# Mutational analysis of an antibody Fv against a Bacteroidota acyl carrier protein

The target is an acyl carrier protein from Bacteroidota, or possibly one domain of it: MSQTDIYYRIRRILSFNFNVEDHGNLYTASLNNQLGLSPMELNLLLYHIEQSFNIKLKDGLETEVSSLNQLVSYVSHEVNRKNLN

The starting Fv has the sequence: VH: QVQLQQSGPEDVKPGASVKISCKASGYGFNEYLSSFNWVKQSPGKGLEWLAHINVFPRSAYNPSLKSRATLTVDKSSSTVYLELRSLTSEDSSVYYCARTYMLSDDGPFDYWGQGTTVTVSS VL: DIVMTQTPSSLPVSLGDQASISCRSSQSLLDIYGNNWLEWYLQKPGQSPKLLIYKASNRYSGVPDRFSGSGSGTDFTLKISRVEAEDLGIYYCFQAVQRPLTFGAGTKLELK

Folding the sequences together gives this model.
Amino acid sequence: MSQTDIYYRIRRILSFNFNVEDHGNLYTASLNNQLGLSPMELNLLLYHIEQSFNIKLKDGLETEVSSLNQLVSYVSHEVNRKNLN
Amino acid sequence: QVQLQQSGPEDVKPGASVKISCKASGYGFNEYLSSFNWVKQSPGKGLEWLAHINVFPRSAYNPSLKSRATLTVDKSSSTVYLELRSLTSEDSSVYYCARTYMLSDDGPFDYWGQGTTVTVSS
Amino acid sequence: DIVMTQTPSSLPVSLGDQASISCRSSQSLLDIYGNNWLEWYLQKPGQSPKLLIYKASNRYSGVPDRFSGSGSGTDFTLKISRVEAEDLGIYYCFQAVQRPLTFGAGTKLELK
């Protein structure tokens, strides 16, 4: 699964589940400042991603990820690691 | 079993507001994965999507509402509310709430309330 | 806004007939994963709509296998292999690819 595929799937989650307005290119958008996600909403987003991709993200990831492309990279790593098993 | 129970019919005058409730039971209100849509059905015009709310809450609205609607959620009672303001005769319709479970491949509106009839009469 | 065009507007049938309902969208409903975000709903007289088909061809839980959905991109079809009395009502197609989410105008399946 490519990073582009993961990016657009996360954008659908943001748009349809979280009602985040989908304007232009959001790849490098700050999760808090530009997308407006509170810390609690970021935790909920990570939970939605885990369920949607059928992966487990490490505890405390919400304190390490700040931008959408960074989040995509973490998710891509876990999706590809799971698929190699 | 999921059930969505809506409030009863409303008879109101032009310019008034109404607030319709939709209470979810039977695991219909998952605080992480459930969300709710409102759909209007008017005679001869079929179905129109109005708005979406999740339980965080965050909402999104059809521009056709012209900022006359507000969705809210009360987590403690598992109830979603639709408020419609500045009503006209064009708002006379049946209003449905419908649940979406975003991790399901079963589609966005898997359970529907029974509908609430709003009649706006001069 | 994505316009959803259903044909026919009314479909008279006899019980046991095969029925076919068409839905055309003004824009593609196909995403980059190959999912078609097209749904079919049935509203029986005096009832709320009920989900029949999601992602163009998947039957929702409890929907009889006489219902089938097909199509991709902009052209979609719902077929009922043998119409039963409980199938009568108004069928709506619906797109979930982009907001505002939109329904077709409906197809009334009714007895001749």
């Amino acid at each position: 699964m490519s990073q582009t595929d993961i990016y657009y799937r996360i954008r659908r989650i943001l748009s349809f589940n979280f009602n985040v307005e989908d304007h232009g290119n959001l790849y490098t958008a700050s999760l808090n400042n530009q997308l407006g996600l509170s810390p609690m909403e970021l935790n909920l987003l990570l939970y939605h991603i885990e369920q949607s991709f059928n992966i487990k993200l490490k505890d405390g990831l919400e304190t390490e990820v700040s931008s959408l492309n960074q989040l995509v990279s973490y998710v891509s790593h876990e999706v590809n690691r799971k698929n190699l098993n | 079993q999921v059930q969505l129970q809506q409030s009863g019919p409303e008879d109101v005058k032009p310019g008034a507001s109404v607030k319709i409730s939709c209470k979810a039971s039977g695991y219909g209100f998952n605080e992480y994965l459930s969300s709710f849509n409102w759909v209007k059905q008017s005679p001869g015009k079929g179905l129109e999507w109005l708005a979406h709310i999740n339980v965080f809450p965050r909402s999104a609205y059809n521009p056709s509402l012209k900022s006359r609607a507000t969705l809210t959620v009360d987590k403690s009672s598992s109830t979603v509310y639709l408020e419609l303001r500045s009503l006209t005769s064009e708002d006379s319709s049946v209003y449905y709430c419908a649940r979406t479970y975003m991790l399901s491949d079963d589609g966005p509106f898997d359970y529907w309330g029974q509908g609430t009839t709003v009649t706006v009469s001069s | 806004d994505i316009v959803m065009t259903q044909t026919p507007s009314s479909l008279p049938v006899s019980l046991g007939d095969q029925a076919s309902i068409s839905c055309r969208s003004s824009q593609s409903l196909l995403d980059i994963y190959g999912n078609n975000w097209l749904e079919w709903y049935l509203q029986k007289p005096g009832q709320s709509p009920k989900l029949l088909i999601y992602k163009a061809s998947n039957r929702y839980s409890g929907v009889p296998d006489r219902f089938s959905g097909s199509g991709s991109g902009t052209d979609f079809t719902l077929k009922i292999s043998r119409v039963e009395a409980e199938d009568l009502g108004i069928y709506y197609c619906f797109q979930a690819v982009q907001r505002p989410l939109t329904f077709g105008a409906g197809t009334k399946l009714e007895l001749k």

Binder residues carry the prefix HC (heavy chain) or LC (light chain), and unprefixed residues belong to the target. Numbering is sequential along each chain.

The site is largely helical. Initially, the LC faces Asp5, Tyr8, Arg9, Arg12 and Phe16, while the HC covers Asn17, Phe18, Glu41, Leu44, Tyr47 and His48. Both chains reach the loop residue Asn19. All structures and binding outcomes are computational estimates, and none has been measured. Each variant is built from and compared with the incumbent, the best design so far.

## 1. HC Leu33→Met/LC Ile32→Arg

HC Leu33 rests against Tyr47 and His48, and LC Ile32 against Tyr8. The variant ranks better and becomes the incumbent. The methionine finds no stable partner, whereas the arginine retains Tyr8 and forms a salt bridge with Asp5. This charge pairing plausibly helps, although neither mutation is tested alone.

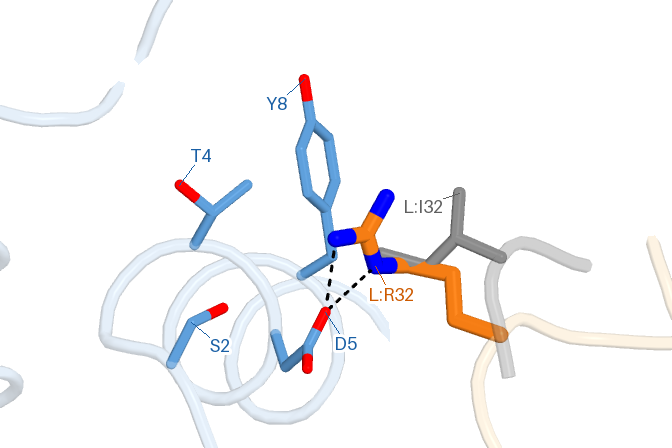
LC Ile32→Arg beside Asp5 and Tyr8, with the old side chain gray, the new one orange and target residues blue. Only one of the repeated predictions is pictured each time, with dashes for its possible hydrogen bonds; the text follows the consensus of the predictions, so the two can differ.

## 2. LC Tyr33→His/LC Arg99→Pro

LC Tyr33 lies against Asp5 and Arg9, hydrogen-bonding to their backbones. LC Arg99, in CDR-L3, bonds to Asn19 and the backbones of Ser15 and Phe16. This pair ranks far worse and is discarded. No reliable pose emerges, but proline's inability to donate hydrogen bonds is a possible cause.

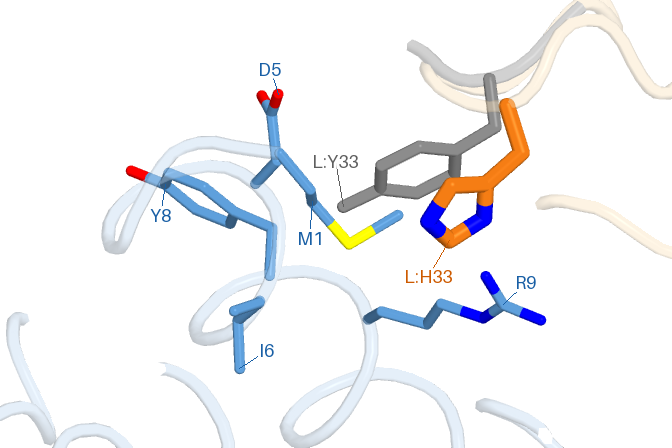
LC Tyr33→His near Asp5 and Arg9, superposed on the incumbent's pose.

## 3. HC Ala60→Val/LC Trp37→Tyr

HC Ala60 contacts Asn19, and LC Trp37 lies against Arg12. The result is superior by the score, and both mutations are kept. Each new residue retains the same partner, while HC Arg58 loses Phe18, so the contacts do not explain the gain.

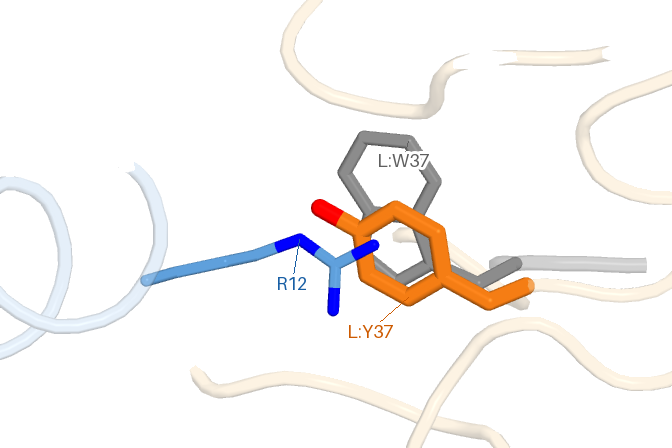
LC Trp37→Tyr beside Arg12.

## 4. HC Arg58→Lys/HC Tyr101→Arg

In CDR-H2, HC Arg58 forms a salt bridge with Glu41 and hydrogen bonds with Asn19 and the Gly36 backbone. HC Tyr101 only grazes Asn17. The ranking is essentially unchanged, and the incumbent stands. Lysine preserves these polar interactions, suggesting that either long cation serves, and HC Arg101 remains peripheral.

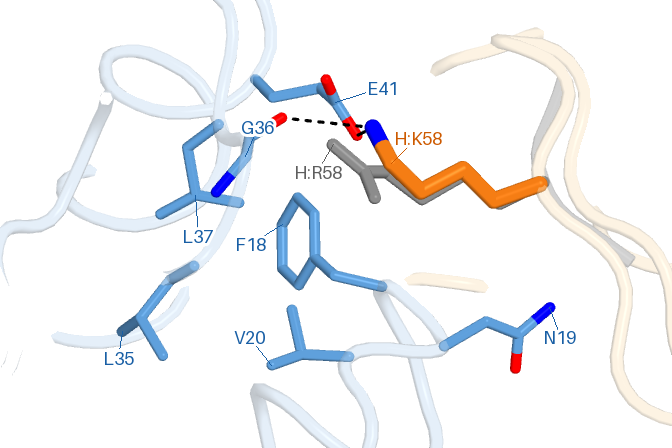
HC Arg58→Lys among Asn19, Gly36 and Glu41.

## 5. HC Asn54→Asp/HC Leu103→Glu

HC Asn54 hydrogen-bonds to the Asn17 backbone, while HC Leu103, in CDR-H3, covers Tyr47 and His48. Expected to be a much weaker binder, the variant is dropped. Its placement is uncertain, so any explanation is tentative: aspartate lacks the amide donor, and either new carboxylate could be costly to bury.

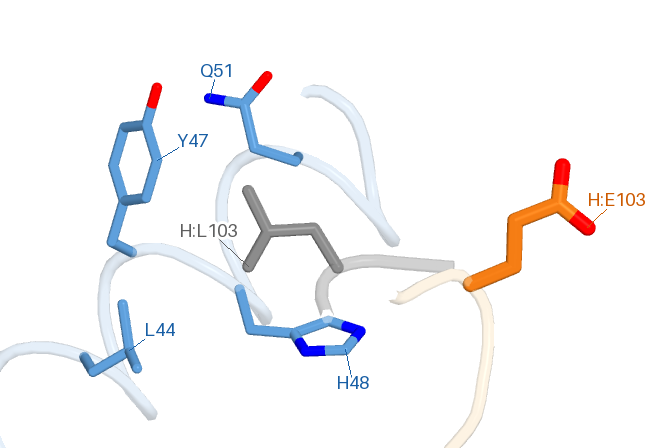
HC Leu103→Glu near Leu44, Tyr47 and His48, superposed on the incumbent's pose.

## 6. HC Leu103→Arg/LC Arg99→Phe

HC Leu103 sits on Tyr47 and His48, and LC Arg99 bonds to Ser15, Phe16 and Asn19. By the score, this combination is far inferior to the incumbent, which remains. The complex cannot be modelled with confidence. Charge at a packing position, loss of the LC hydrogen-bond donors, or both may be responsible.

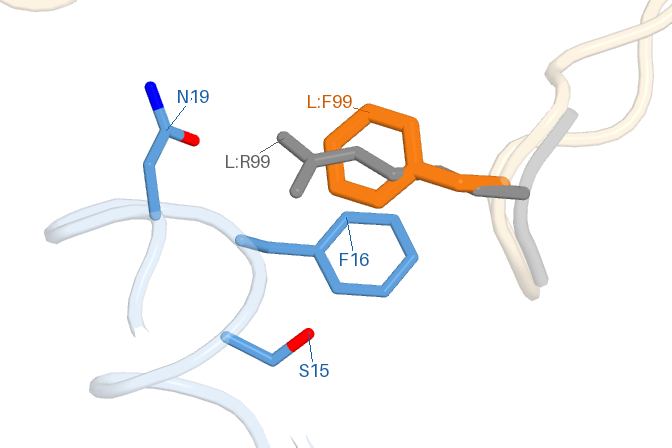
LC Arg99→Phe near Ser15, Phe16 and Asn19, superposed on the incumbent's pose.

## 7. HC His52→Asn/HC Asp105→Arg

HC His52 touches and hydrogen-bonds to Asn19. HC Asp105 pairs with Arg9 and bonds to Arg12, His48 and Ser52. The variant ranks worse and is set aside. Asparagine keeps the Asn19 bond, but arginine retains only Ser52 as a partner and brings positive charge close to Arg9. Repulsion probably contributes.

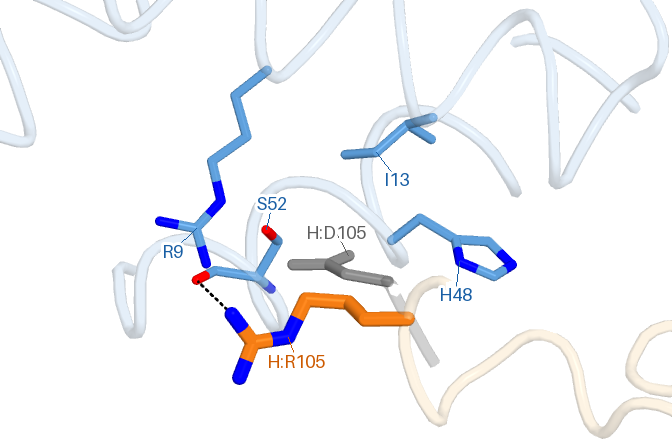
HC Asp105→Arg among Arg9, His48 and Ser52.

## 8. HC Gly107→Asn/LC Tyr33→Glu

HC Gly107 has no persistent target contact, while LC Tyr33 lies against Met1, Asp5 and Arg9. A stronger binder is expected, and this variant becomes the incumbent. Glutamate keeps Met1 and forms a salt bridge with Arg9, as HC Asp105 loses its own. The asparagine brushes Arg12, Phe16 and Asn17. Either the rearranged charge pairing or these light contacts could underlie the gain.

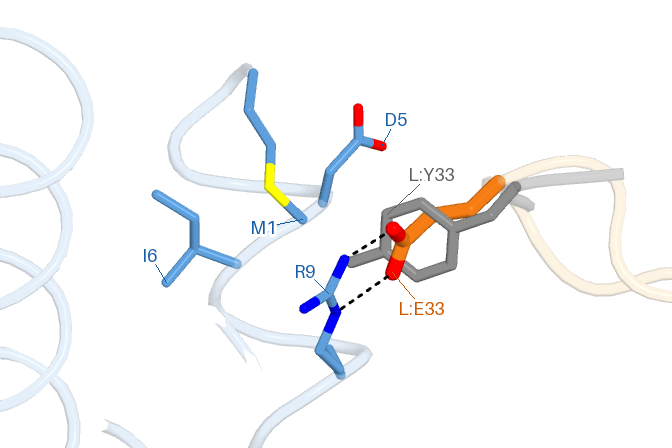
LC Tyr33→Glu beside Met1, Asp5 and Arg9.

## 9. HC Tyr101→His/LC Tyr37→Phe

HC Tyr101 skims Asn17, and LC Tyr37 rests on Arg12. The variant ranks about level with the incumbent and is not adopted. Both contacts persist, suggesting that the aromatic ring at LC position 37 matters more than its hydroxyl.

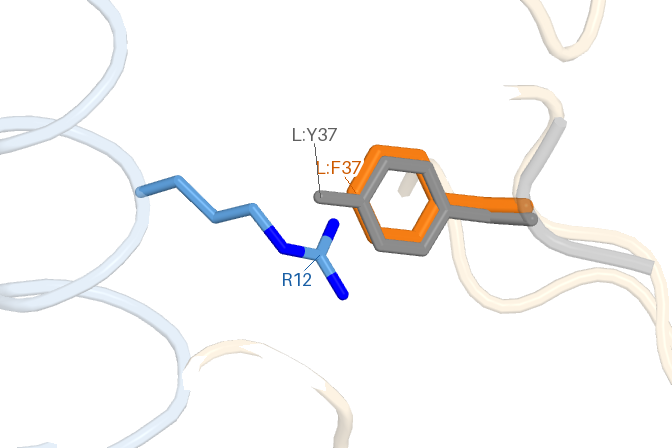
LC Tyr37→Phe beside Arg12.

## 10. HC Ile53→Tyr/HC Arg58→Val

HC Ile53 scarcely reaches Asn19, whereas HC Arg58 engages Asn19, Gly36 and Glu41. Together the mutations rank far worse, and neither is kept. Tyrosine makes no lasting contact, valine merely rests on Phe18 and Asn19, and HC His52 and HC Asn54 each lose a hydrogen bond. Since lysine is tolerated at HC position 58, loss of reach and charge is a likely cause, though the bulky tyrosine may also disturb the loop.

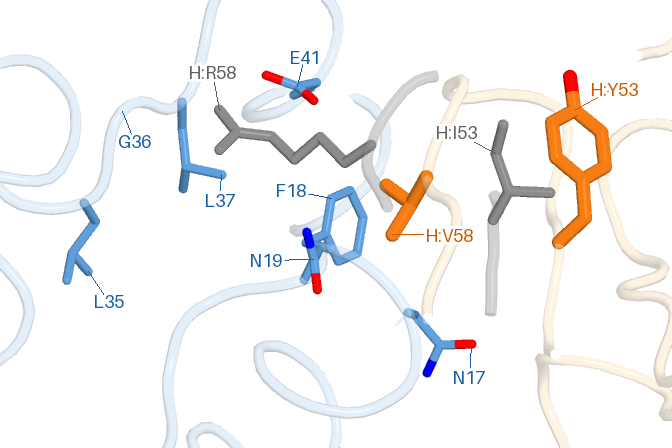
HC Ile53→Tyr/HC Arg58→Val near Phe18, Asn19, Gly36 and Glu41.

## 11. HC Phe56→Tyr/HC Asp105→Ser

HC Phe56 nestles among Phe18, Met40, Glu41 and Leu44, while HC Asp105 bonds to His48 and Ser52. The score hardly moves, leaving the incumbent in place. Tyrosine keeps Phe18 and Leu44 and gains a bond to His48, while serine disengages. The aspartate's bonds thus appear dispensable or compensated.

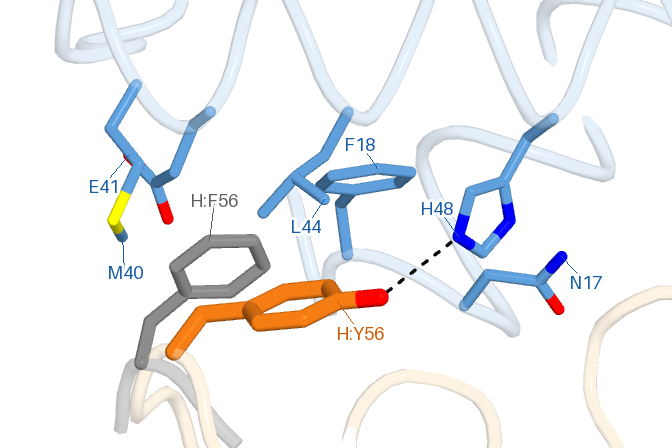
HC Phe56→Tyr among Phe18, Leu44 and His48.

## 12. HC Asp105→Glu/LC Arg99→Lys

HC Asp105 bonds to His48 and Ser52, and LC Arg99 to Ser15, Phe16 and Asn19. Predicted binding is comparable, and the incumbent is retained. Glutamate keeps Ser52 and reaches Arg9 in a salt bridge. Lysine loses Asn19 but still bonds to Ser15 and lies on Phe16. Conserving both charges may explain the tolerance.

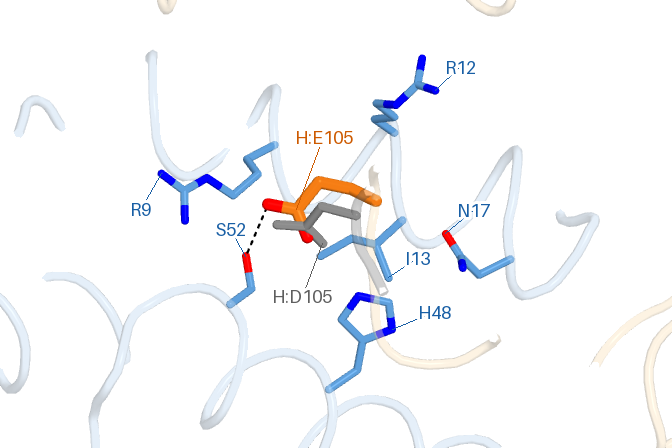
HC Asp105→Glu among Arg9, Arg12, His48 and Ser52.

## 13. HC Met102→Leu/LC Glu33→Thr

HC Met102 fits against Asn17, Phe18 and Leu44, and LC Glu33 pairs with Arg9. This variant is inferior by the score and goes no further. Leucine loses Phe18, Leu44 and a backbone bond to Asn17, while threonine touches only Asp5. Poorer fit of the branched leucine and the missing salt bridge are both credible causes.

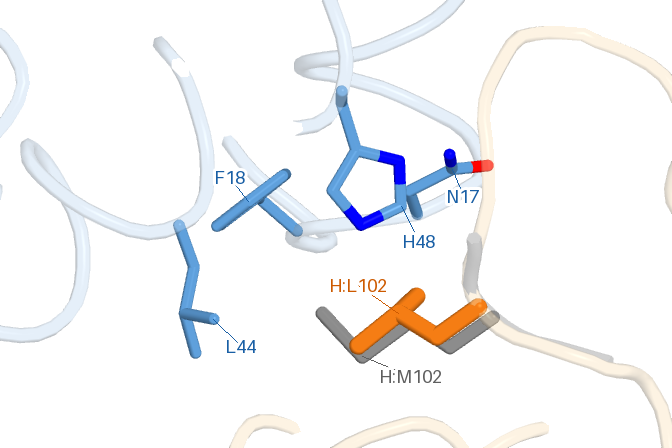
HC Met102→Leu among Asn17, Phe18, Leu44 and His48.

## 14. HC Leu103→Tyr/LC Leu101→Met

HC Leu103 now contacts Leu44 and Tyr47, and LC Leu101 meets Phe16. With little difference in rank, the incumbent stays. Tyrosine adds His48 and methionine keeps Phe16, but HC Met33 and HC Met102 lose Leu44. The packing gains and losses may cancel.

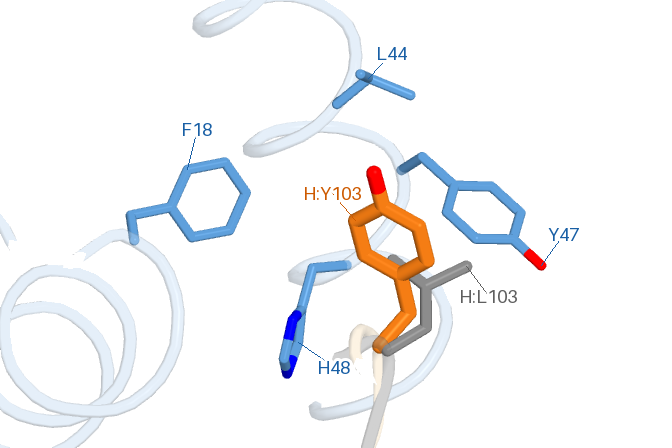
HC Leu103→Tyr beside Leu44, Tyr47 and His48.

## 15. HC Asn54→Lys/LC Ala96→Pro

HC Asn54 bonds to the backbones of Asn17 and Phe18, and the LC Ala96 backbone bonds to Arg12. A far weaker binder is expected, so both mutations are discarded. All these bonds disappear, although lysine finds His48, and HC Met102 loses its Asn17 bond and Phe18 contact. Disruption of this backbone network probably explains the decline.

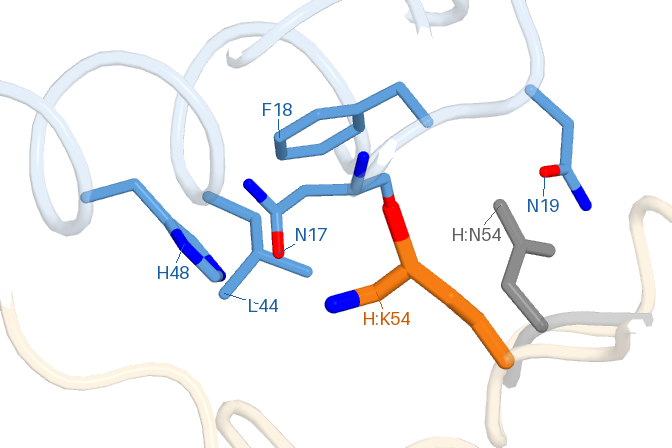
HC Asn54→Lys near Asn17, Phe18 and His48.

## 16. HC Phe56→Trp/HC Leu103→Ser

HC Phe56 contacts Phe18, Met40, Glu41 and Leu44, and HC Leu103 covers Leu44 and Tyr47. The variant scores much like the incumbent and does not replace it. Tryptophan preserves the ring's contacts and adds a hydrogen bond to Glu41. Serine largely withdraws, while HC Tyr32 takes up Leu44 and Tyr47, perhaps compensating.

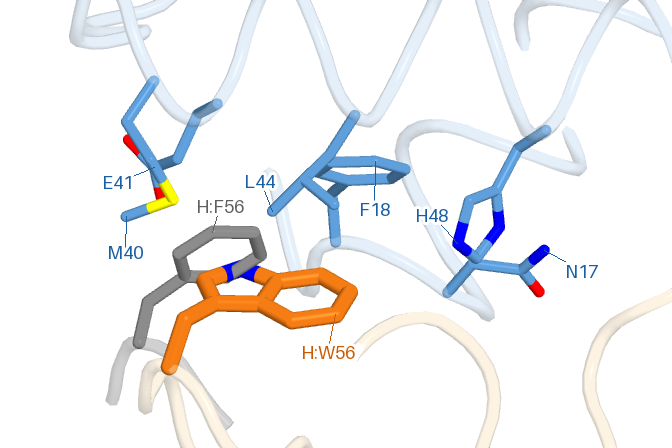
HC Phe56→Trp among Phe18, Met40, Glu41 and Leu44.

## The resulting design and the target's preferences

Variant 8 is the best overall, ranking far better than the start, with a confidently predicted interface. It carries HC Leu33→Met/HC Ala60→Val/HC Gly107→Asn/LC Ile32→Arg/LC Tyr33→Glu/LC Trp37→Tyr.

Its sequence is: VH: QVQLQQSGPEDVKPGASVKISCKASGYGFNEYMSSFNWVKQSPGKGLEWLAHINVFPRSVYNPSLKSRATLTVDKSSSTVYLELRSLTSEDSSVYYCARTYMLSDDNPFDYWGQGTTVTVSS VL: DIVMTQTPSSLPVSLGDQASISCRSSQSLLDREGNNYLEWYLQKPGQSPKLLIYKASNRYSGVPDRFSGSGSGTDFTLKISRVEAEDLGIYYCFQAVQRPLTFGAGTKLELK

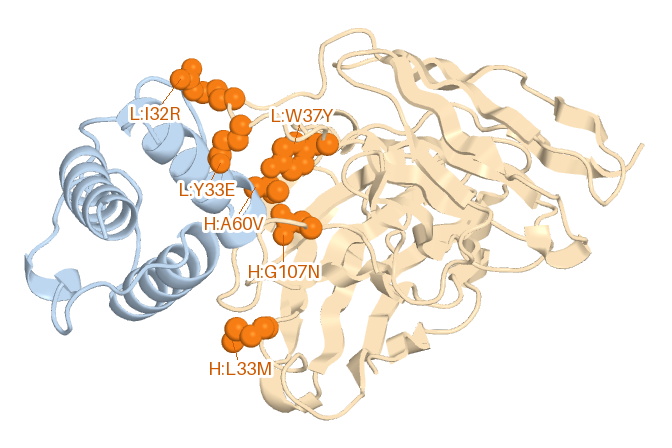
The final complex, with the target pale blue, the binder pale orange and side chains that differ from the start as orange spheres.

Because the mutations come in pairs, individual preferences remain inferences. The predictions favor complementary charges: arginine at LC 32 for Asp5, glutamate at LC 33 for Arg9, and arginine or lysine at HC 58 for Glu41. Along Ser15 to Asn19, they favor hydrogen-bond donors, notably asparagine at HC 54 and a long cation at LC 99. The Phe18 and Leu44 patch suits an aromatic ring at HC 56 and methionine at HC 102, while Arg12 accommodates an aromatic ring at LC 37.

HC 101 appears permissive, and HC 103 accepts leucine, tyrosine or serine. The predictions argue against charge at HC 54 or HC 103, a cation at HC 105 beside Arg9, a short nonpolar residue at HC 58, proline at LC 96, and proline or phenylalanine at LC 99.